Fitting a nanobody to a threonine aldolase

How does a protein grip a surface where oily side chains lie among charged groups and backbone amides? Covering the oily parts is favorable, but any polar group stripped of water needs a new partner. That is the problem posed by this patch of strands, loops and helices on the low-specificity L-threonine aldolase of Cytobacillus firmus.

The target sequence is: MRERLAEDHENAQYLAQQLGQIKGIEIVNQVDTNIIVADVKNLKMNSSEFVEKLRAEGVLSGTFGPSYVRFVTHYDVNRSQLEHAITAIQKTADQII

Our starting nanobody, of 121 residues, is: QVQLVESGGGLVQAGDSLRLSCAASGLTSSIDIMGWFRQAPGREREFVASIDKDGTPIYGTDSVKGRFAISRDNAKNTMYLQMNSLKPEDTAVYYCAAAPGEYSPEGDDYWGQGTQVTVSS

Co-folded model of the target and the binder:
């Protein structure tokens, strides 16, 4: 469990670093765990629309209020899945509603 | 449907502490995460902290981490925010929020009406 949590944290930190570079996305928590909270208020869509579009790309996430999106990295996520998620999030962030 | 009621706000001096409470009622079995947001006059709403069913906290900025502590009593469906070393910039309406454990594309979950916290210098 402890080793799995450490791997989850490293993946979350990498994901948060990459997502924080996307225009319109702000990481609003200190990423010390496997959970990332992103503020998407500066995108052209709300959090529910963002989550729905990501689901269509095979990326699961959750909302937390009208402009916040939660990402949870699980221990079985490999590098390919992580890079797919980053690509899908970037693609979604670039869309205009 | 879930209803959230905040309490514990008020007027205090810089350096003081306050403890906010958020009581959830209704169909609370679906709630996985609870959290606090705040909005100061003329500013955008800001994430403060959240806590899941296991008691794992997430804090916003570094200035909140170390001064604020979030906790949760699952038996009472109540979440608390202990705010220490309060500063005038902490002045805001604080909102309680709750979300289910399943991903939901249909929209936002539940929000309280907010409680005013005012910190005078």
């Amino acid at each position: 469990m402890r080793e799995r949590l450490a791997e989850d944290h490293e993946n979350a930190q990498y994901l948060a670093q990459q997502l924080g570079q996307i225009k319109g996305i702000e990481i609003v928590n200190q990423v010390d765990t496997n959970i990332i909270v992103a503020d998407v208020k500066n995108l052209k869509m709300n959090s529910s629309e963002f989550v729905e579009k990501l689901r269509a790309e095979g990326v699961l996430s959750g909302t937390f209020g009208p402009s916040y999106v939660r990402f949870v990295t699980h221990y079985d996520v490999n590098r390919s899945q992580l890079e797919h998620a980053i690509t899908a999030i970037q693609k979604t962030a670039d869309q205009i509603i | 449907q879930v209803q959230l009621v905040e309490s514990g706000g008020g007027l205090v001096q810089a350096g003081d502490s306050l403890r906010l409470s958020c009581a959830a009622s209704g169909l609370t079995s679906s709630i996985d995460i609870m959290g606090w947001f705040r909005q100061a006059p003329g500013r955008e709403r800001e994430f403060v902290a959240s806590i899941d069913k296991d008691g794992t906290p997430i804090y916003g900025t570094d200035s909140v981490k170390g001064r604020f502590a979030i906790s949760r009593d699952n038996a009472k469906n109540t979440m608390y925010l202990q705010m220490n070393s309060l500063k005038p910039e902490d002045t805001a309406v604080y909102y309680c929020a709750a979300a289910p454990g399943e991903y939901s594309p249909e929209g936002d979950d539940y929000w309280g009406q907010g409680t005013q916290v005012t910190v005078s210098s």

Every structure and outcome here comes from prediction, not from measurement. Numbering runs sequentially along each chain, without an antibody scheme. Substitutions are always in the binder, and the starting sequence is our first working design.

Suppose it acquires G35N in CDR1, I58L in CDR2 and Y103F in CDR3. It has no reliable placement on the target, so we cannot say what these residues touch. Which way does predicted binding move? Downward. The variant has no reliable placement either, leaving no contacts to explain why.

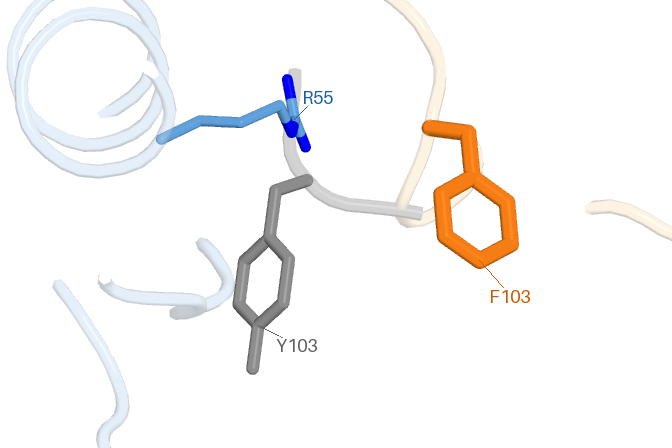
Y103F near target Arg55, with the old side chain gray, the new one orange and target residues blue. The close-ups each come from a single predicted structure, whose polar contacts are dashed; the text goes by what most predictions agree on, which may be fewer bonds.

What is your verdict on G35N with P105L in CDR3, again with no known contacts: help, hindrance or neither? A hindrance, by prediction. The binding mode remains unresolved, and we keep the starting design.

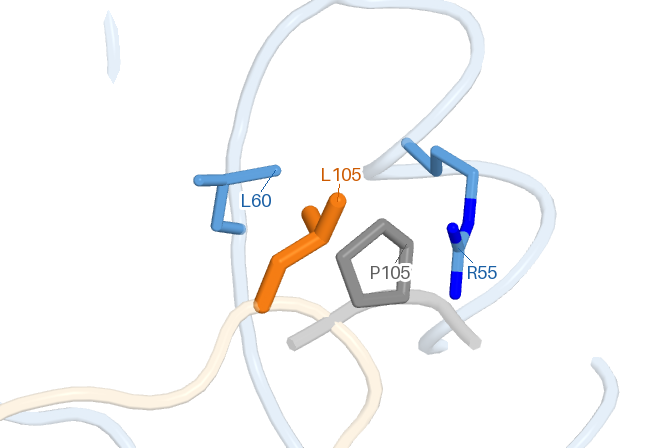
P105L near target Arg55 and Leu60, with the old binder overlaid on the new pose.

Do G35N and I58L, with Tyr103 left alone, outperform the working design? No, the pair is predicted to underperform, still without a dependable pose. Asn35 is common to all these rounds and may be unwelcome, but it is never tested alone.

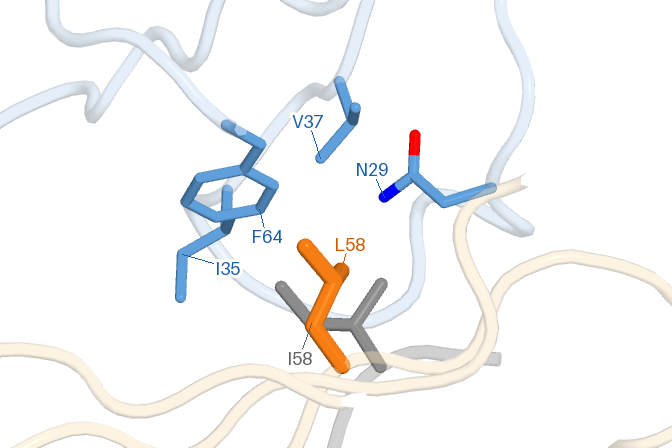
I58L near target Asn29, Ile35, Val37 and Phe64.

Say we can only afford variants that improve binding. Does I33Y in CDR1 with D109N in CDR3 qualify, neither old residue having an established partner? It qualifies: predicted binding rises, and both are carried forward. A credible complex appears, with Tyr33 lying against target Arg70 and Asn109 hydrogen bonding to target Thr63, including its backbone. An aromatic ring suits arginine's flat guanidinium group, and an amide can donate hydrogen bonds where a carboxylate cannot. Either could drive the gain.

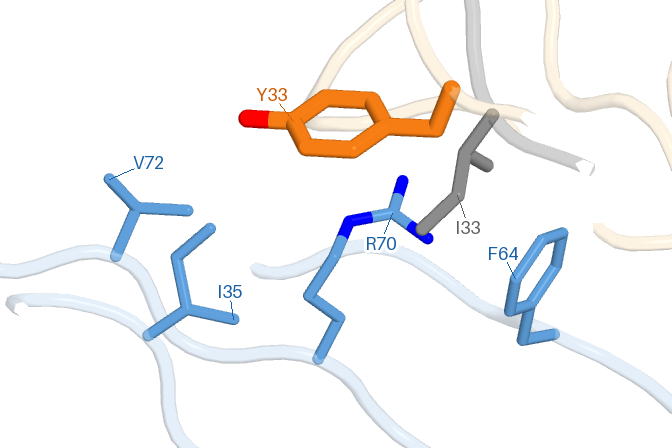
I33Y among target Ile35, Phe64, Arg70 and Val72.

Is binding worse or better with G101L and Y103A in CDR3? The Gly101 backbone hydrogen bonds to target Arg70, while Tyr103 rests on target Leu60 and Ser61 and hydrogen bonds to His74. Much worse, says the prediction, and the pose becomes uncertain. Alanine probably cannot replace the ring and its hydroxyl, and leucine may restrict a loop that relies on glycine's flexibility.

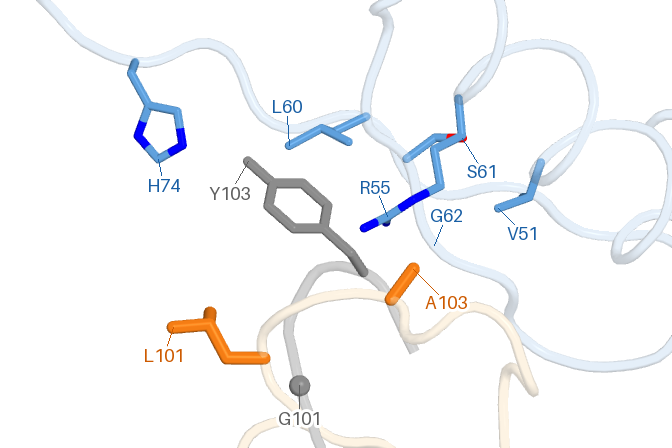
Y103A and G101L near target Leu60, Ser61, Gly62 and His74.

Are D52E and I58T in CDR2, with P105S, an improvement? Asp52 has no lasting partner, Ile58 leans on target Ile35, and Pro105 grazes target Thr63. Yes, a predicted improvement, and this becomes the working design. Binder Glu52 forms a salt bridge with target Arg70 and touches Ile35, plausibly thanks to its extra methylene. Thr58 meets target Asn29 as well as Ile35, and the Ser105 backbone hydrogen bonds to Thr63. Some CDR3 contacts are traded away, including the Gly101 bond, and no substitution can claim sole credit.

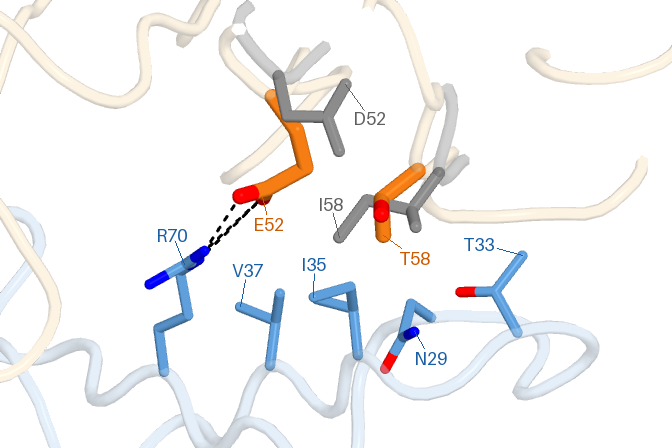
I58T and D52E near target Asn29, Ile35 and Arg70.

Where would Y33V, G35D and A99S send binding? Tyr33 now packs against target Phe64 and Arg70 and hydrogen bonds to the Thr63 backbone. Gly35 only brushes Phe64, and Ala99 has no regular contact. Steeply downward, the model predicts, with no trustworthy pose left. Valine lacks tyrosine's reach, and aspartate may force a charge against the hydrophobic Phe64.

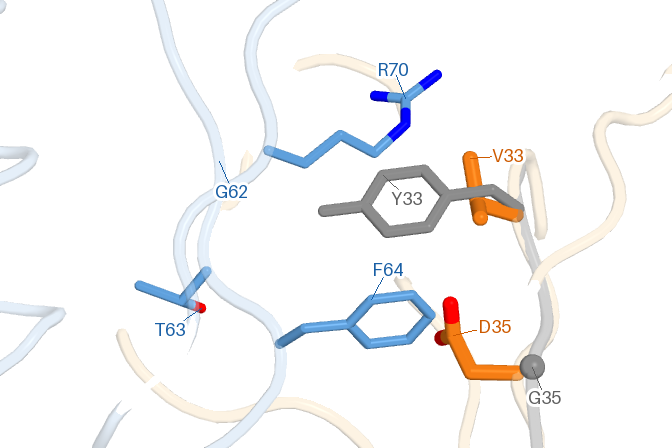
Y33V and G35D overlaid on the earlier pose, near target Thr63, Phe64 and Arg70.

How would you judge T56D in CDR2 with E102I in CDR3? Thr56 sits against target Thr33, while Glu102 pairs backbones with target Gly62 and hydrogen bonds to His74. The two substitutions are a predicted hindrance. Asp56 loses touch with the target, and Ile102 makes only a backbone bond to Arg70. Despite some new contacts elsewhere, the binder's Glu52 salt bridge and Tyr33 hydrogen bond disappear, suggesting a disturbance that spreads beyond the substituted residues.

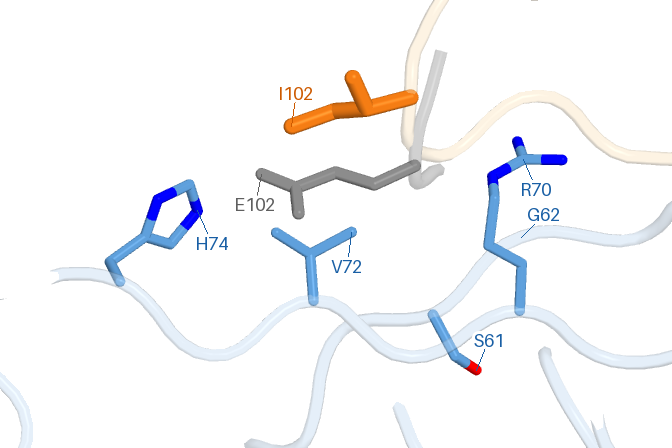
E102I near target Gly62, Arg70, Val72 and His74.

Does a variant with Y33F, T58F and E102T beat the working design? At stake are Tyr33's hold on target Thr63, Phe64 and Arg70, Thr58's packing with Asn29 and Ile35, and Glu102's bonds to Gly62 and His74. No, it is predicted to fall far short and cannot be placed reliably. Phe33 lacks the hydroxyl, Phe58 may be too bulky, and Thr102 may not reach His74.

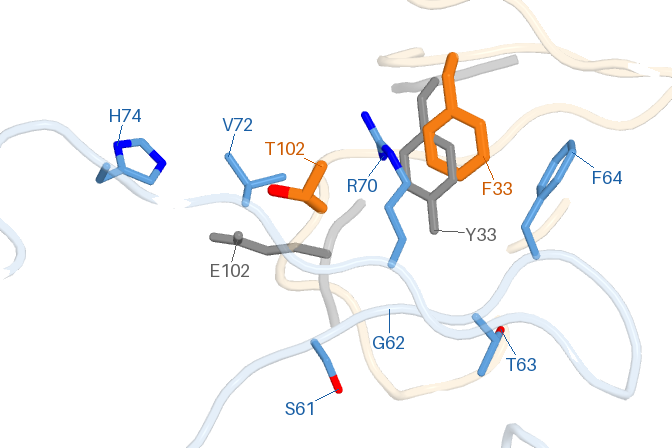
Y33F and E102T near target Gly62, Thr63, Phe64, Arg70 and His74.

On our tight budget, does Y33F with E106Q and N109V make the cut? Tyr33 is as before. Glu106 bonds through its backbone to target Ser48 and Thr63 and covers Gly65 and Pro66, while Asn109 hydrogen bonds to Thr63 and Gly65. It does not; predicted binding drops. Phe33 keeps its packing and Val109 meets target Phe64, but the hydrogen bonds from all three positions vanish, and Gln106 merely skims Ser48. Packing and a new salt bridge from binder Asp32 to target Arg70 apparently cannot compensate. Since this pose survives, Y33F alone probably does not explain the previous collapse.

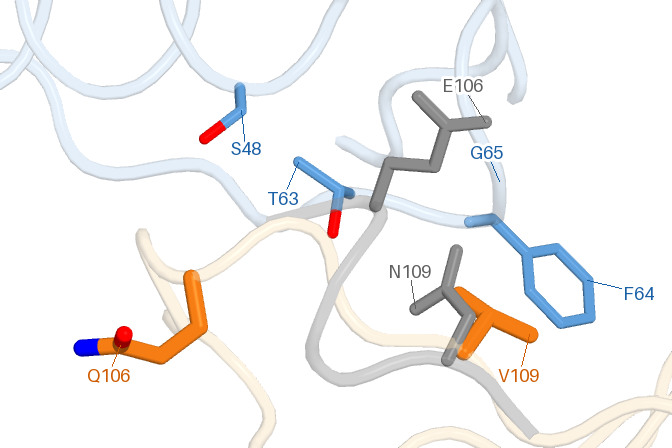
E106Q and N109V near target Ser48, Thr63, Phe64 and Gly65, with the old binder overlaid on the new pose.

With Y103R, S104L and N109I in place, is the grip on the target weaker or stronger? Tyr103 contacts target Leu60, the Ser104 backbone pairs with Thr63, and Asn109 bonds to Thr63 and Gly65. Far weaker in the model, which no longer settles on a pose. Isoleucine cannot supply the amide's bonds, leucine may crowd the backbone pairing, and arginine may be a poor neighbor for Leu60.

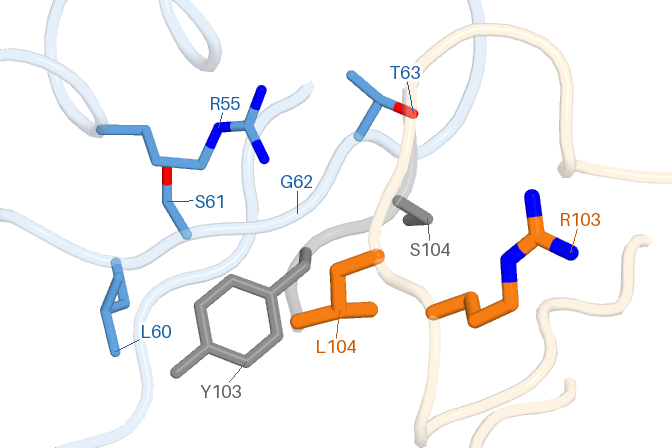
S104L and Y103R overlaid on the earlier pose, near target Arg55, Leu60 and Thr63.

Is the combination of Y33R, S50N, T58I and S105K a step forward? Tyr33 and Ser50 both touch target Phe64, with Tyr33 also on Thr63 and Arg70. Thr58 meets Asn29 and Ile35, and Ser105 bonds to Thr63. No, it is a predicted step backward. Asn50 and Ile58 preserve their packing, and Lys105 gains a salt bridge to the target's Glu52. But Arg33, though still bonded to Thr63, puts positive charge beside target Arg70, and Asn109 loses its bond to Gly65. These costs may outweigh the new ion pair.

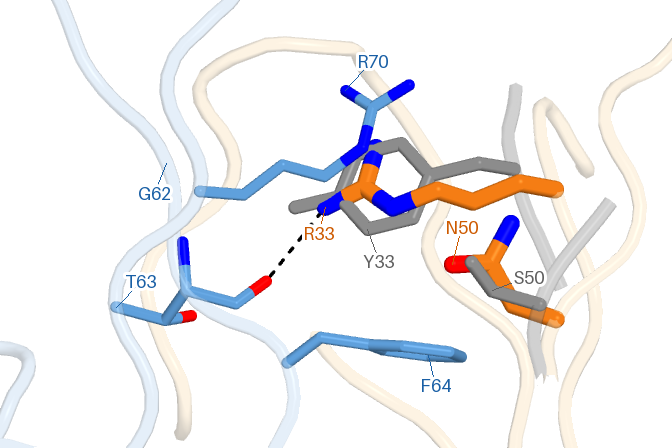
Y33R and S50N near target Thr63, Phe64 and Arg70.

If the working design takes on T28A, P57A and S104A, which way does binding go? Thr28 in CDR1 has no persistent contact, Pro57 in CDR2 grazes target Thr33, and Ser104 holds Thr63 through its backbone. Upward, as computed, and we keep all three. Ala104 retains the backbone bonds, so the serine hydroxyl seems dispensable. Ala28 stays clear of the target and Ala57 touches it only lightly. Binder Thr58 gains a hydrogen bond to target Asn29 and Thr56 reaches Ile35, although Lys65 loses a salt bridge to target Asp32. Removing proline may let CDR2 settle closer.

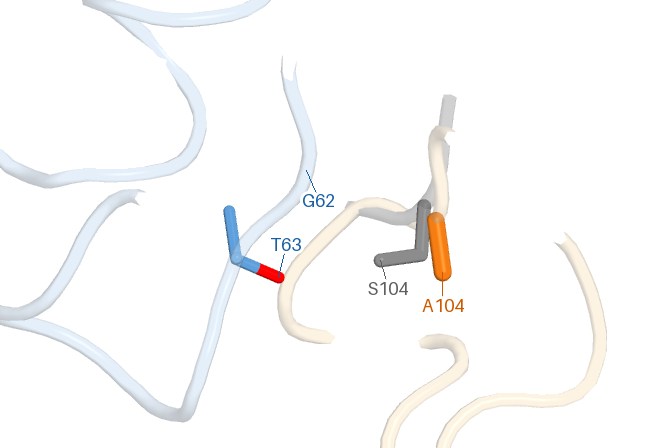
S104A beside target Gly62 and Thr63.

Do D32Y, A99G, P100L and G107E help, hinder or do neither? Binder Asp32 and Gly107 just brush target Arg70 and Ser48 respectively, while Ala99 and Pro100 have no steady partners. The substitutions help, by prediction, and are carried forward. Tyr32 still only brushes Arg70, and the others make no lasting contact, so direct interactions do not explain the gain. Binder Lys65 recovers its salt bridge and Glu106 gains a hydrogen bond to Ser48, perhaps through altered loop shape.

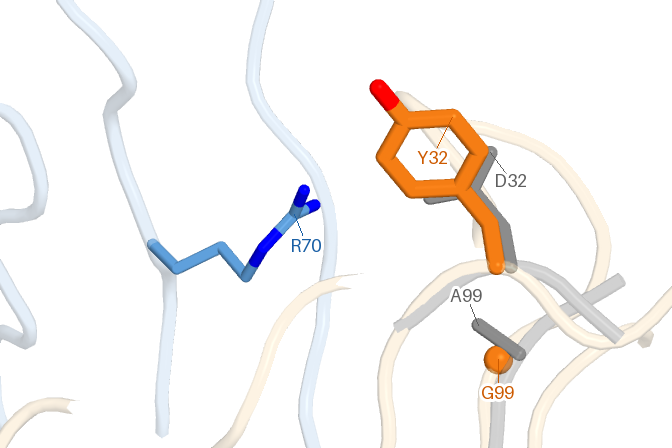
D32Y and A99G near target Arg70.

Can T58N, E102Y, Y103Q and S105G outperform that design? Thr58 bonds to target Asn29 and Gln30 and packs against Ile35. Glu102 bonds to Arg70 and His74, Tyr103 covers Leu60 and Ser61 and also bonds to His74, and Ser105 hardly engages. No, predicted binding is much weaker. Asn58 switches its hydrogen bond to target Thr33, Tyr102 meets Val72, Gln103 keeps only Leu60, and the Gly105 backbone bonds to Thr63. Neither 102 nor 103 now bonds to His74, a plausible cost alongside the lost Asn29 and Gln30 bonds.

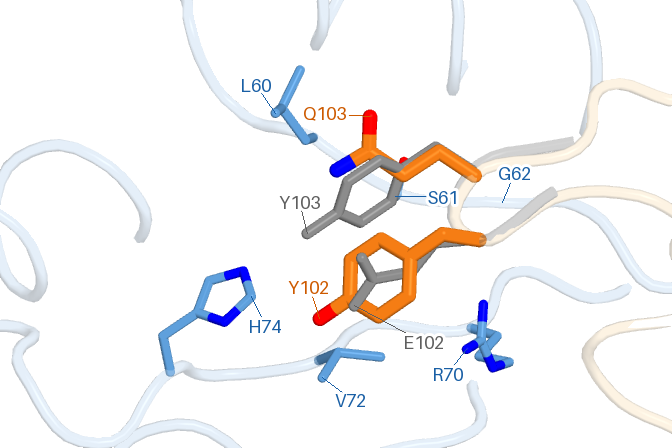
Y103Q and E102Y near target Leu60, Ser61, Arg70, Val72 and His74.

Would Y32V, G35R and Y103R earn a place in our budget? Tyr32 and Gly35 lightly touch target Arg70 and Phe64 respectively, and Tyr103 engages Leu60, Ser61 and His74. They would not; predicted binding falls sharply and the placement becomes unreliable. Arg35 may not fit where glycine does, and Arg103 again gives up the aromatic ring.

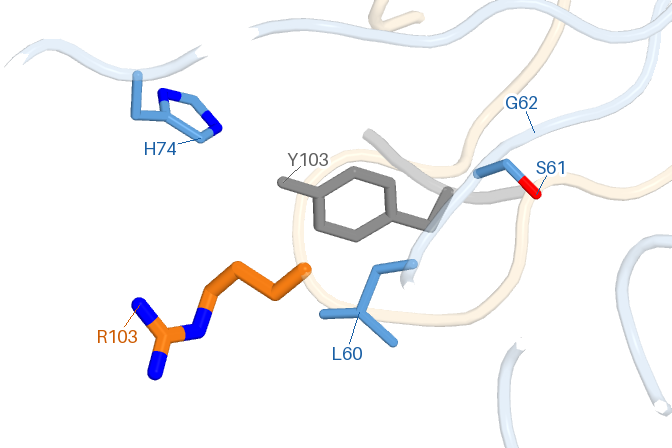
Y103R overlaid on the earlier pose, near target Leu60, Ser61, Gly62 and His74.

The best design overall therefore combines I33Y, D109N, D52E, I58T, P105S, T28A, P57A, S104A, D32Y, A99G, P100L and G107E. It has a well-defined modelled interface and is predicted to bind far better than the start.

Its sequence is: QVQLVESGGGLVQAGDSLRLSCAASGLASSIYYMGWFRQAPGREREFVASIEKDGTATYGTDSVKGRFAISRDNAKNTMYLQMNSLKPEDTAVYYCAAGLGEYASEEDNYWGQGTQVTVSS

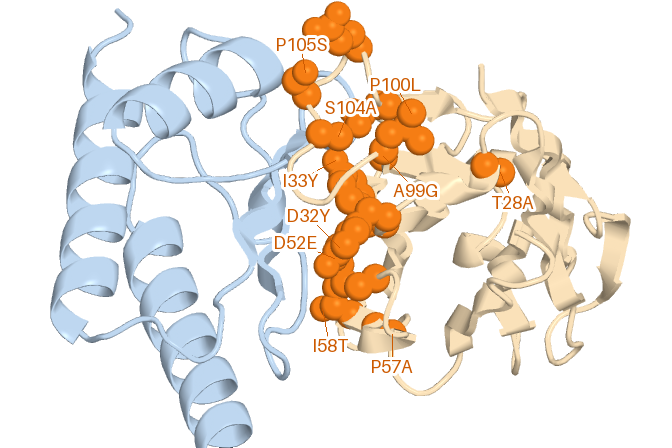
The final complex, with the target pale blue, the binder pale orange and side chains that differ from the start as orange spheres.

So what does this target want? The predictions favor hydrogen-bond partners around its Thr63, supplied by binder Tyr33, the amide of Asn109, and the backbones of Glu106 and a small residue at 104. Target Arg70 suits a ring at binder position 33 and a long acidic side chain at 52. Glu102 and Tyr103 share target His74, with the tyrosine also covering Leu60 and Ser61, while threonines at 56 and 58 fit around target Ile35. The framework contributes too: Phe37 lies against target Phe64 and Tyr68, Phe47 against Val28 and Val37, and Glu44 and Lys65 pair with target Lys41 and Asp32.

The predictions argue against positive charge at 33, nonpolar side chains at 109, and replacing Gly35, Glu102 or Tyr103. Because substitutions always come in groups, each preference is an inference, but together they favor close packing that leaves the target's polar groups with partners.